# Reading a nanobody interface on a plant SWIB/MDM2 domain

An aspartate stands out on this target, a helix-borne negative charge beside a surface rich in leucine, methionine and phenylalanine. It belongs to the SWIB/MDM2 domain of zinc finger CCCH domain-containing protein 19 from Arabidopsis thaliana, against which variants of a 124-residue nanobody were ranked. All structures were computer models, and all effects on binding were predicted from them rather than measured.

Target sequence: SDETMEWASKELLDLVVHMRRGDRSFLPMLEVQTLLLAYIKRYNLRDPRRKSQVICDSRLQNLFGKSHVGHFEMLNLLDSHFLK

Starting nanobody: EVQLLESGGGEVQPGGSLRLSCAASGFTISRYAMSWYRQAPGKQREWVSTIMPDGSTHYAESVKGRFTISRDNAKNTLYLQMSSLRAEDTAVYYCATFAPPGGSSDPFGFRFYWGQGTLVTVKP

Modelled complex:
Amino acid sequence: SDETMEWASKELLDLVVHMRRGDRSFLPMLEVQTLLLAYIKRYNLRDPRRKSQVICDSRLQNLFGKSHVGHFEMLNLLDSHFLK
Amino acid sequence: EVQLLESGGGEVQPGGSLRLSCAASGFTISRYAMSWYRQAPGKQREWVSTIMPDGSTHYAESVKGRFTISRDNAKNTLYLQMSSLRAEDTAVYYCATFAPPGGSSDPFGFRFYWGQGTLVTVKP
């Protein structure tokens, strides 16, 4: 609603809501990072040839805009999804 | 081994200032998001502030304009400058990060770390 400011982009909220069974309340950066790692593990998204890389599924492609991302790259891209 | 050691806590009058430090070892703080949290007696841990690798900063609404997060990358040390302190700021303050032991780039090696904390008491 107009009275509720979203703390994150639609793409980040989609990830958060999915992993937290509907809870869309604010989650700080370090907690978002732990949640993202849990997502990557749950869906086996690590690139088996380059273990520092993640092969993005459709949700992570919407979030990061790329088919492959590294961990430090994910951290940089996450910041822009926190709305100020 | 990742270690975080907070210091600089103490007793202060309302309206006073303190600077907290967090000496980090086992990783390079400029490469990871670094955060401060606090926990008042009988309350849940509360996020306070984050500084990102690129230097951008974020603050909880309750501390905006009063607290400043910063770091000294050469000393591998995180800071929290607190001013205009209030009774509600009384808490144990923790620094925290999500980082890999040994500096690994393996995303599955990342862990959430926080230190033992430093107590800040704002006198009534």
């Amino acid at each position: 609603s107009d009275e509720t400011m979203e703390w994150a982009s639609k793409e980040l909220l989609d990830l958060v809501v999915h992993m937290r069974r509907g809870d869309r309340s604010f989650l700080p950066m370090l907690e978002v990072q732990t949640l993202l790692l849990a997502y990557i593990k749950r869906y086996n998204l690590r690139d088996p040839r380059r273990k520092s890389q993640v092969i993005c599924d459709s949700r992570l492609q919407n979030l990061f805009g790329k088919s492959h991302v590294g961990h430090f790259e994910m951290l940089n891209l996450l910041d822009s999804h926190f709305l100020k | 081994e990742v270690q975080l050691l907070e210091s600089g806590g103490g007793e202060v009058q309302p309206g006073g200032s303190l600077r907290l430090s967090c000496a980090a070892s086992g990783f390079t703080i400029s490469r990871y998001a670094m955060s401060w949290y606090r926990q008042a007696p009988g309350k849940q841990r509360e996020w306070v502030s984050t500084i990102m690798p690129d230097g951008s900063t974020h603050y909880a609404e309750s501390v905006k304009g009063r607290f400043t997060i910063s770091r000294d990358n050469a000393k591998n040390t995180l800071y929290l400058q607190m001013s205009s302190l209030r009774a509600e700021d009384t808490a144990v303050y923790y620094c925290a990060t999500f980082a890999p032991p040994g500096g690994s780039s393996d995303p599955f090696g990342f862990r959430f770390y926080w230190g033992q904390g430093t107590l800040v008491t704002v006198k009534p």

Numbering is sequential along each chain and follows no antibody scheme. In the starting model, that aspartate, Asp79, faced the nanobody's second binding loop, CDR2. CDR1 touched target Phe72, framework residues met target Glu31, and CDR3 reached from target Leu30 across to Arg46 and His71.

## Round 1: D106Y

The CDR3 swap D106Y left predicted binding about the same. Binder Asp106 had formed a salt bridge with target Arg46, whereas the tyrosine found no lasting partner. Binder Phe108 also lost some packing, while binder Lys64 picked up contacts at the target's N-terminus. The bridge may have been dispensable, or its loss offset. The starting design was retained.

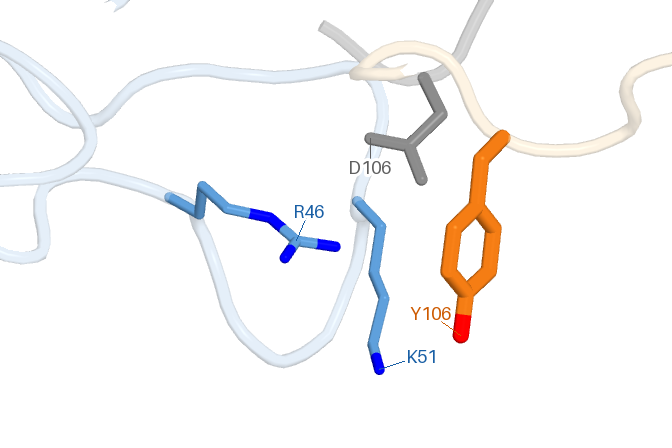
D106Y near target Arg46 and Lys51, with the old side chain in gray, the new one in orange and target residues in blue. These views use one predicted model apiece and draw its polar contacts as dashes; the discussion ignores those that don't recur across predictions.

## Round 2: A33P, H58R, F110L

Combining A33P, H58R and F110L, one in each CDR, gave a large predicted loss. Beforehand, binder Ala33 had grazed the target around Met29 and Leu75, His58 had hydrogen-bonded to target Asp79, and Phe110 had rested against target His71. The variant could not be placed reliably, so no new contacts explained the result, and it was dropped.

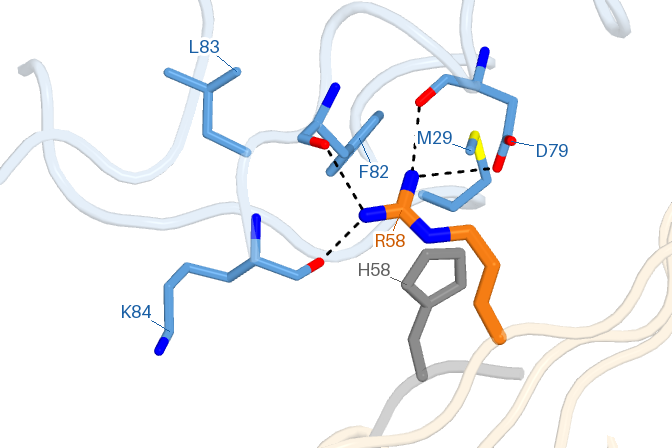
H58R with target Met29, Asp79, Phe82, Leu83 and Lys84.

## Round 3: A33P, P107D, F108L

With A33P in CDR1 and P107D and F108L in CDR3, predicted binding was far weaker. Binder Pro107 had touched target Ser52, and Phe108 had lain against target Leu37, Ile40, Lys41 and Arg46. Removing a rigid proline and shrinking an aromatic side chain could have unsettled the loop, but the new pose was too uncertain to tell. None of the swaps was kept.

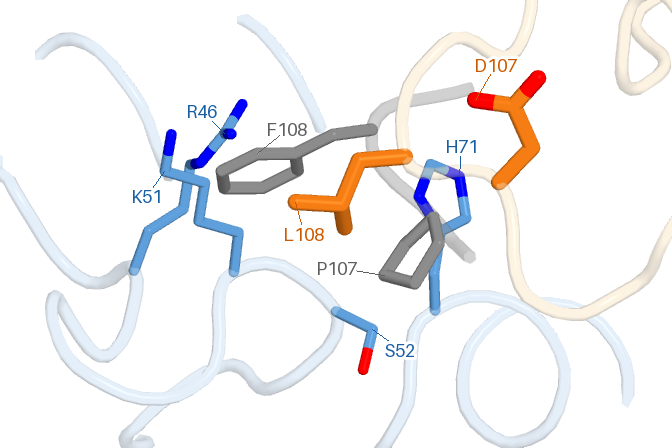
F108L and P107D near target Arg46, Lys51, Ser52 and His71, with the old binder laid onto the new pose.

## Round 4: D106E, F108I, F110H

A large predicted loss followed the CDR3 swaps D106E, F108I and F110H. The original residues had supplied the bridge to target Arg46 and packing around target Leu37 and His71. Although glutamate preserves charge and isoleucine is hydrophobic, no trustworthy arrangement emerged, and the swaps' effects could not be separated. The start remained the best design so far.

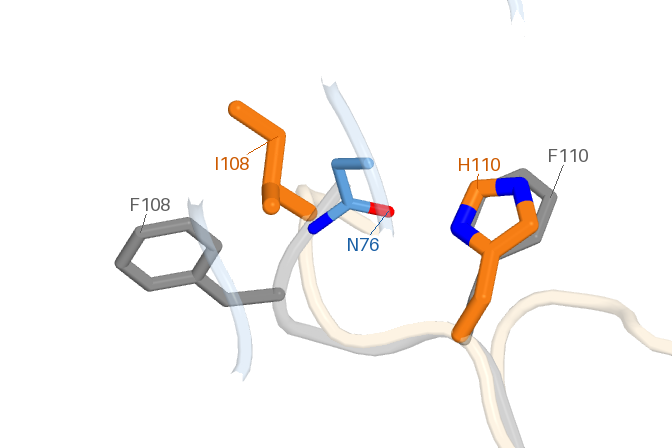
F108I and F110H with target Asn76, the old binder superimposed on the new pose.

## Round 5: F98L, F110L, R111E

Together, F98L, F110L and R111E in CDR3 made little difference to predicted binding. Binder Phe98 had covered target Gln33, Thr34 and Leu37, while Leu98 met Leu30 and Gln33. Binder Leu110 preserved the contact with target His71, and neither residue at 111 engaged the target steadily. Leucine seemed an adequate substitute for both rings, but the set was not adopted.

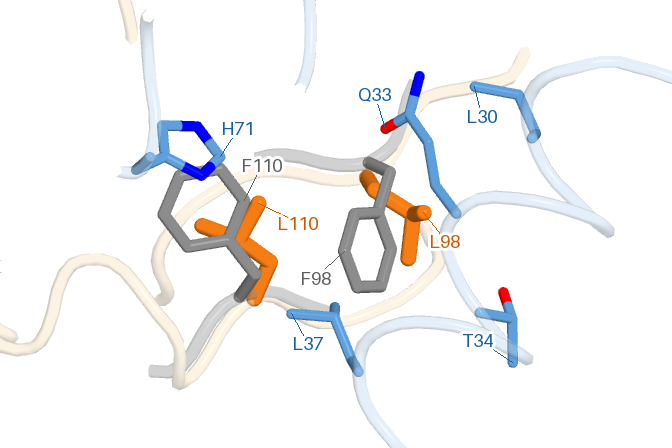
F98L and F110L beside target Leu30, Gln33, Thr34, Leu37 and His71.

## Round 6: F98Y, P107A, F108W

Predicted binding became much weaker with F98Y, P107A and F108W, all in CDR3. Each replaced residue had packed against the target. An added hydroxyl, a looser backbone or a bulkier ring might each have spoiled that fit, but the model offered no dependable pose to distinguish them. The variant was discarded.

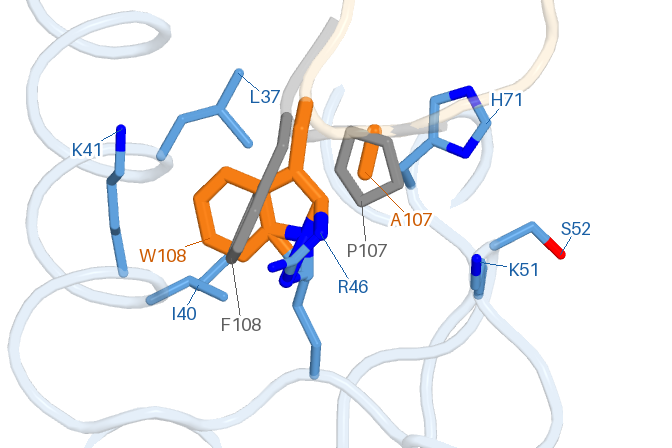
F108W and P107A among target Leu37, Ile40, Arg46, Ser52 and His71.

## Round 7: A33P, D54S, F98L

The swaps A33P, D54S and F98L, spread over the three CDRs, produced a predicted gain. Where binder Ala33 had only brushed the surface, Pro33 settled against target Met29 and Leu75. Binder Asp54 had held a negative charge close to target Asp79, and neutral Ser54 presumably relieved that repulsion while hardly touching it. Binder Leu98 lay on target Leu30, Gln33 and Thr34.

Binder Phe108 also shifted, exchanging target Ile40 and Lys41 for Ser52, Val54 and His71. Closer packing and less repulsion were both plausible causes, though no swap was isolated. This became the best design so far.

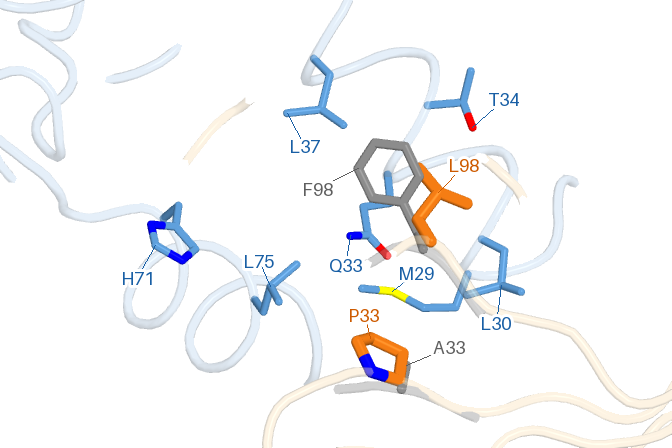
F98L and A33P with target Met29, Leu30, Gln33, Thr34 and Leu75.

## Round 8: F112V

On its own, F112V in CDR3 caused a slight predicted loss. Valine still touched target Leu30, as the phenylalanine had, but binder Ser35 lost its contact there and CDR1 packing was reshuffled. The smaller side chain probably covered the leucine less well, and Phe112 stayed.

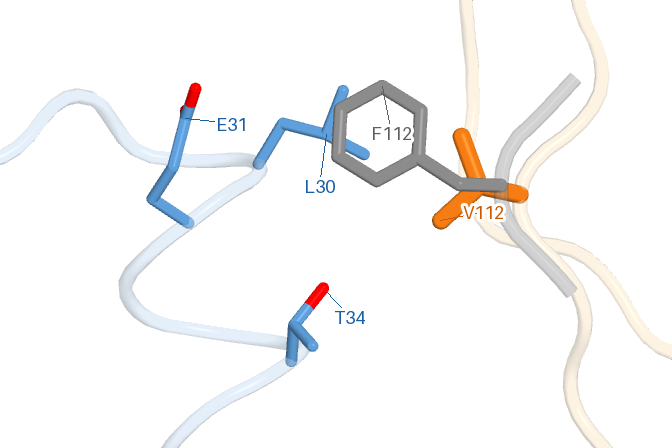
F112V beside target Leu30, Glu31 and Thr34.

## Round 9: H58R

Predicted binding was stronger with the CDR2 swap H58R. Histidine had offered a hydrogen bond to target Asp79. Arginine formed a salt bridge with it, hydrogen-bonded to the backbone of target Asp79, Phe82 and Lys84, and leaned on Phe82. Its long side chain ends in a positive group rich in hydrogen-bond donors, which likely suited an acid with backbone carbonyls nearby. Arg58 was carried forward.

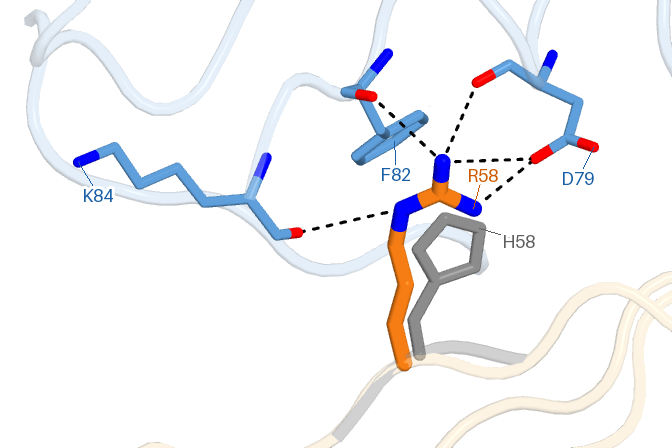
H58R with target Asp79, Phe82 and Lys84.

## Round 10: G109D, F110L, R111E

The CDR3 swaps G109D, F110L and R111E brought a slight predicted gain and were kept. Binder Leu110 touched target Leu37 and His71 just as Phe110 had, and positions 109 and 111 had no stable partners before or after. Binder Met52 gained packing on target Leu75, but the contacts did not clearly explain the improvement.

The best design so far now held every swap from round 2, so their effect apparently depended on the surrounding sequence.

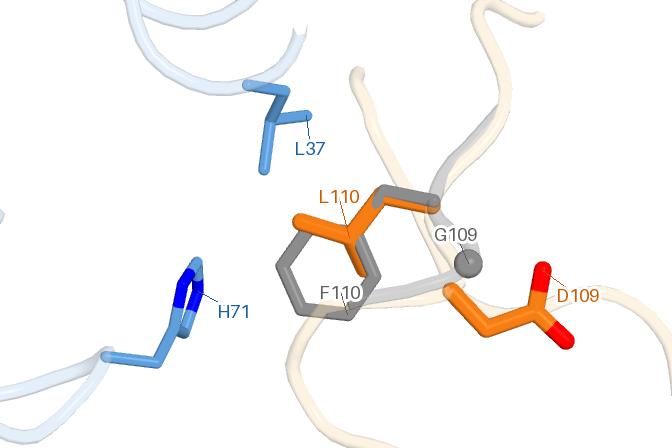
F110L and G109D with target Leu37 and His71.

## Round 11: P107I

Making P107I in CDR3 had no appreciable effect on predicted binding. Isoleucine lay against target Ser52 and His71, as proline had, with small contact changes elsewhere. The proline ring therefore seemed unnecessary for this packing, although Pro107 was retained.

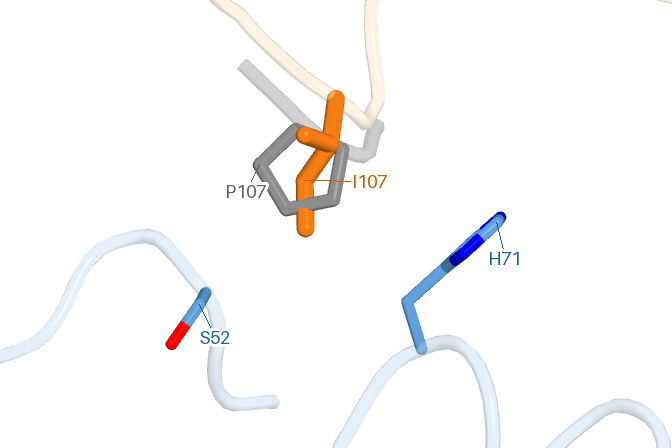
P107I next to target Ser52 and His71.

## Round 12: R58K

After R58K in CDR2, predicted binding was essentially unchanged. Lysine gave up arginine's hydrogen bonds to the target backbone but preserved the salt bridge to target Asp79 and the packing on Phe82. This suggested that a positive charge on a long side chain mattered more than those hydrogen bonds. The best design so far kept Arg58.

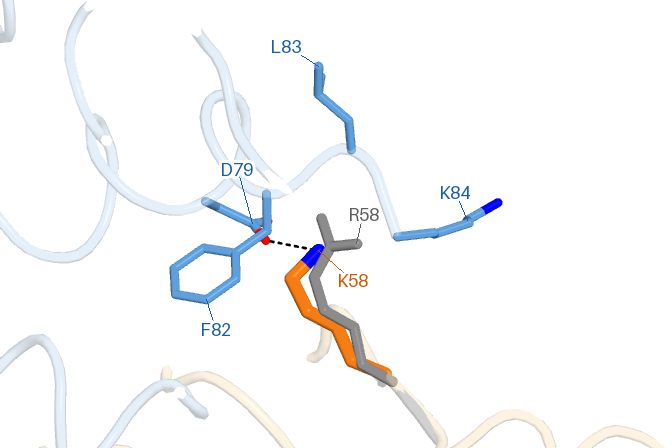
R58K with target Asp79, Phe82, Leu83 and Lys84.

## Round 13: S56K, R58L, P107T

Pairing S56K and R58L in CDR2 with P107T in CDR3 led to a predicted loss. Binder Leu58 still touched target Phe82 but could make none of arginine's polar contacts. Binder Ser56 had hydrogen-bonded to target Asp79, and Lys56 bonded to the backbone of Asp79 and Phe82 without replacing the salt bridge. Binder Thr107 held target His71 but let go of Ser52. The missing bridge was a plausible cause, though it was not tested alone, and the set was rejected.

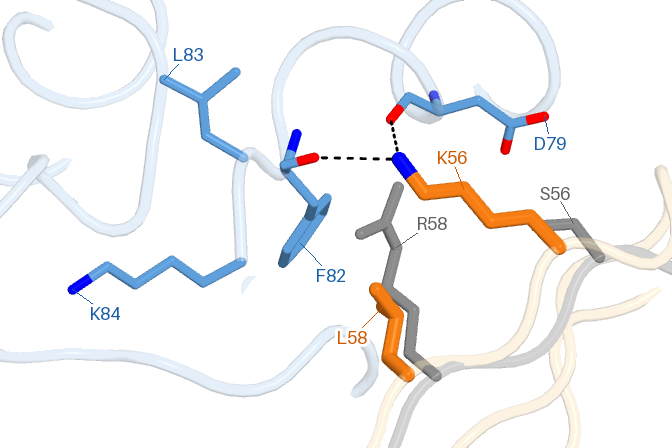
R58L and S56K near target Asp79, Phe82, Leu83 and Lys84.

## Round 14: R31E, R58Y, F108H

Predicted binding was far weaker with R31E, R58Y and F108H, one in each CDR. Binder Arg31 had rested on target Phe72, Arg58 had paired with target Asp79, and Phe108 had nestled among target Leu37, Ile40, Val54, Met74 and their neighbours. Losing the charge at 58 or putting a polar ring at 108 could have hurt, but no credible pose was available to check either idea. The variant was set aside.

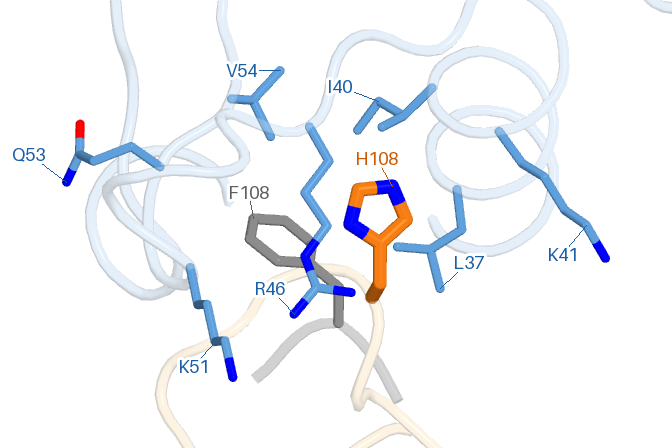
F108H among target Leu37, Ile40, Lys41, Arg46 and Val54.

## Round 15: I29F, L110F, F112D

The combination of I29F in CDR1 with L110F and F112D in CDR3 gave a predicted loss. Binder position 29 made no consistent target contact either way, and Phe110 kept leucine's partners, target Leu37 and His71. Binder Asp112, however, scarcely reached target Leu30, which Phe112 had covered, and binder Pro33 and Ser35 lost packing too. A short, charged side chain probably suited that leucine poorly, in keeping with round 8, though the other swaps may have contributed. None was kept.

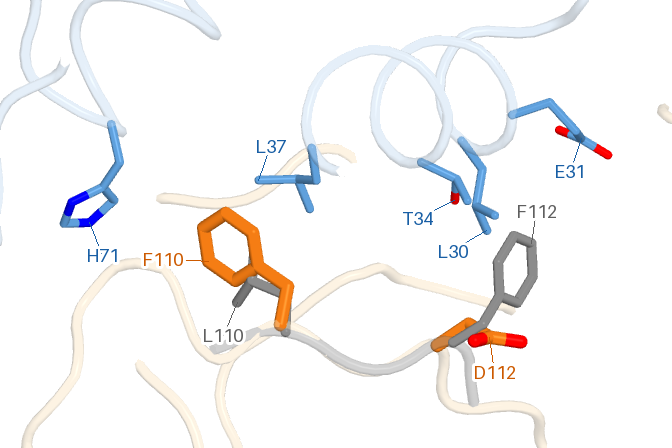
L110F and F112D with target Leu30, Glu31, Thr34, Leu37 and His71.

## The best design and what the target favors

The overall best came from round 10 and carried A33P, D54S, H58R, F98L, G109D, F110L and R111E. Its predicted binding was far stronger than the start's, and its interface was modelled with confidence.

Final nanobody: EVQLLESGGGEVQPGGSLRLSCAASGFTISRYPMSWYRQAPGKQREWVSTIMPSGSTRYAESVKGRFTISRDNAKNTLYLQMSSLRAEDTAVYYCATLAPPGGSSDPFDLEFYWGQGTLVTVKP

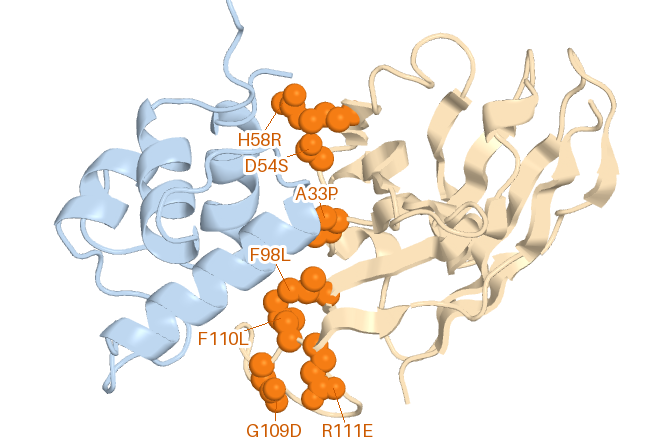
The final complex, with the target in pale blue, the binder in pale orange and side chains that differ from the start as orange spheres.

Around target Asp79, the predictions favor a long, positive side chain at binder position 58, either arginine or lysine. The best design paired this with a hydrogen-bonding Ser56 and a neutral Ser54.

Elsewhere they mostly favor hydrophobic cover: binder Pro33 against target Met29 and Leu75, leucine or phenylalanine at binder positions 98 and 110, and binder Phe112 over target Leu30. Binder Phe108 appeared to anchor CDR3 among target Leu37, Ile40, Val54 and Met74. Every variant that replaced it suffered a large predicted loss, although each carried other swaps. The contacts of framework Tyr37 and Arg45 with target Glu31 were never tested, while binder positions 106 and 107 each tolerated a lone swap.

The predictions argue against an acid next to target Asp79, an uncharged residue at binder position 58, a small or acidic one at 112, and disturbing Phe108. Most of these cautions rest on combined swaps, so each is best rechecked in the sequence that will carry it.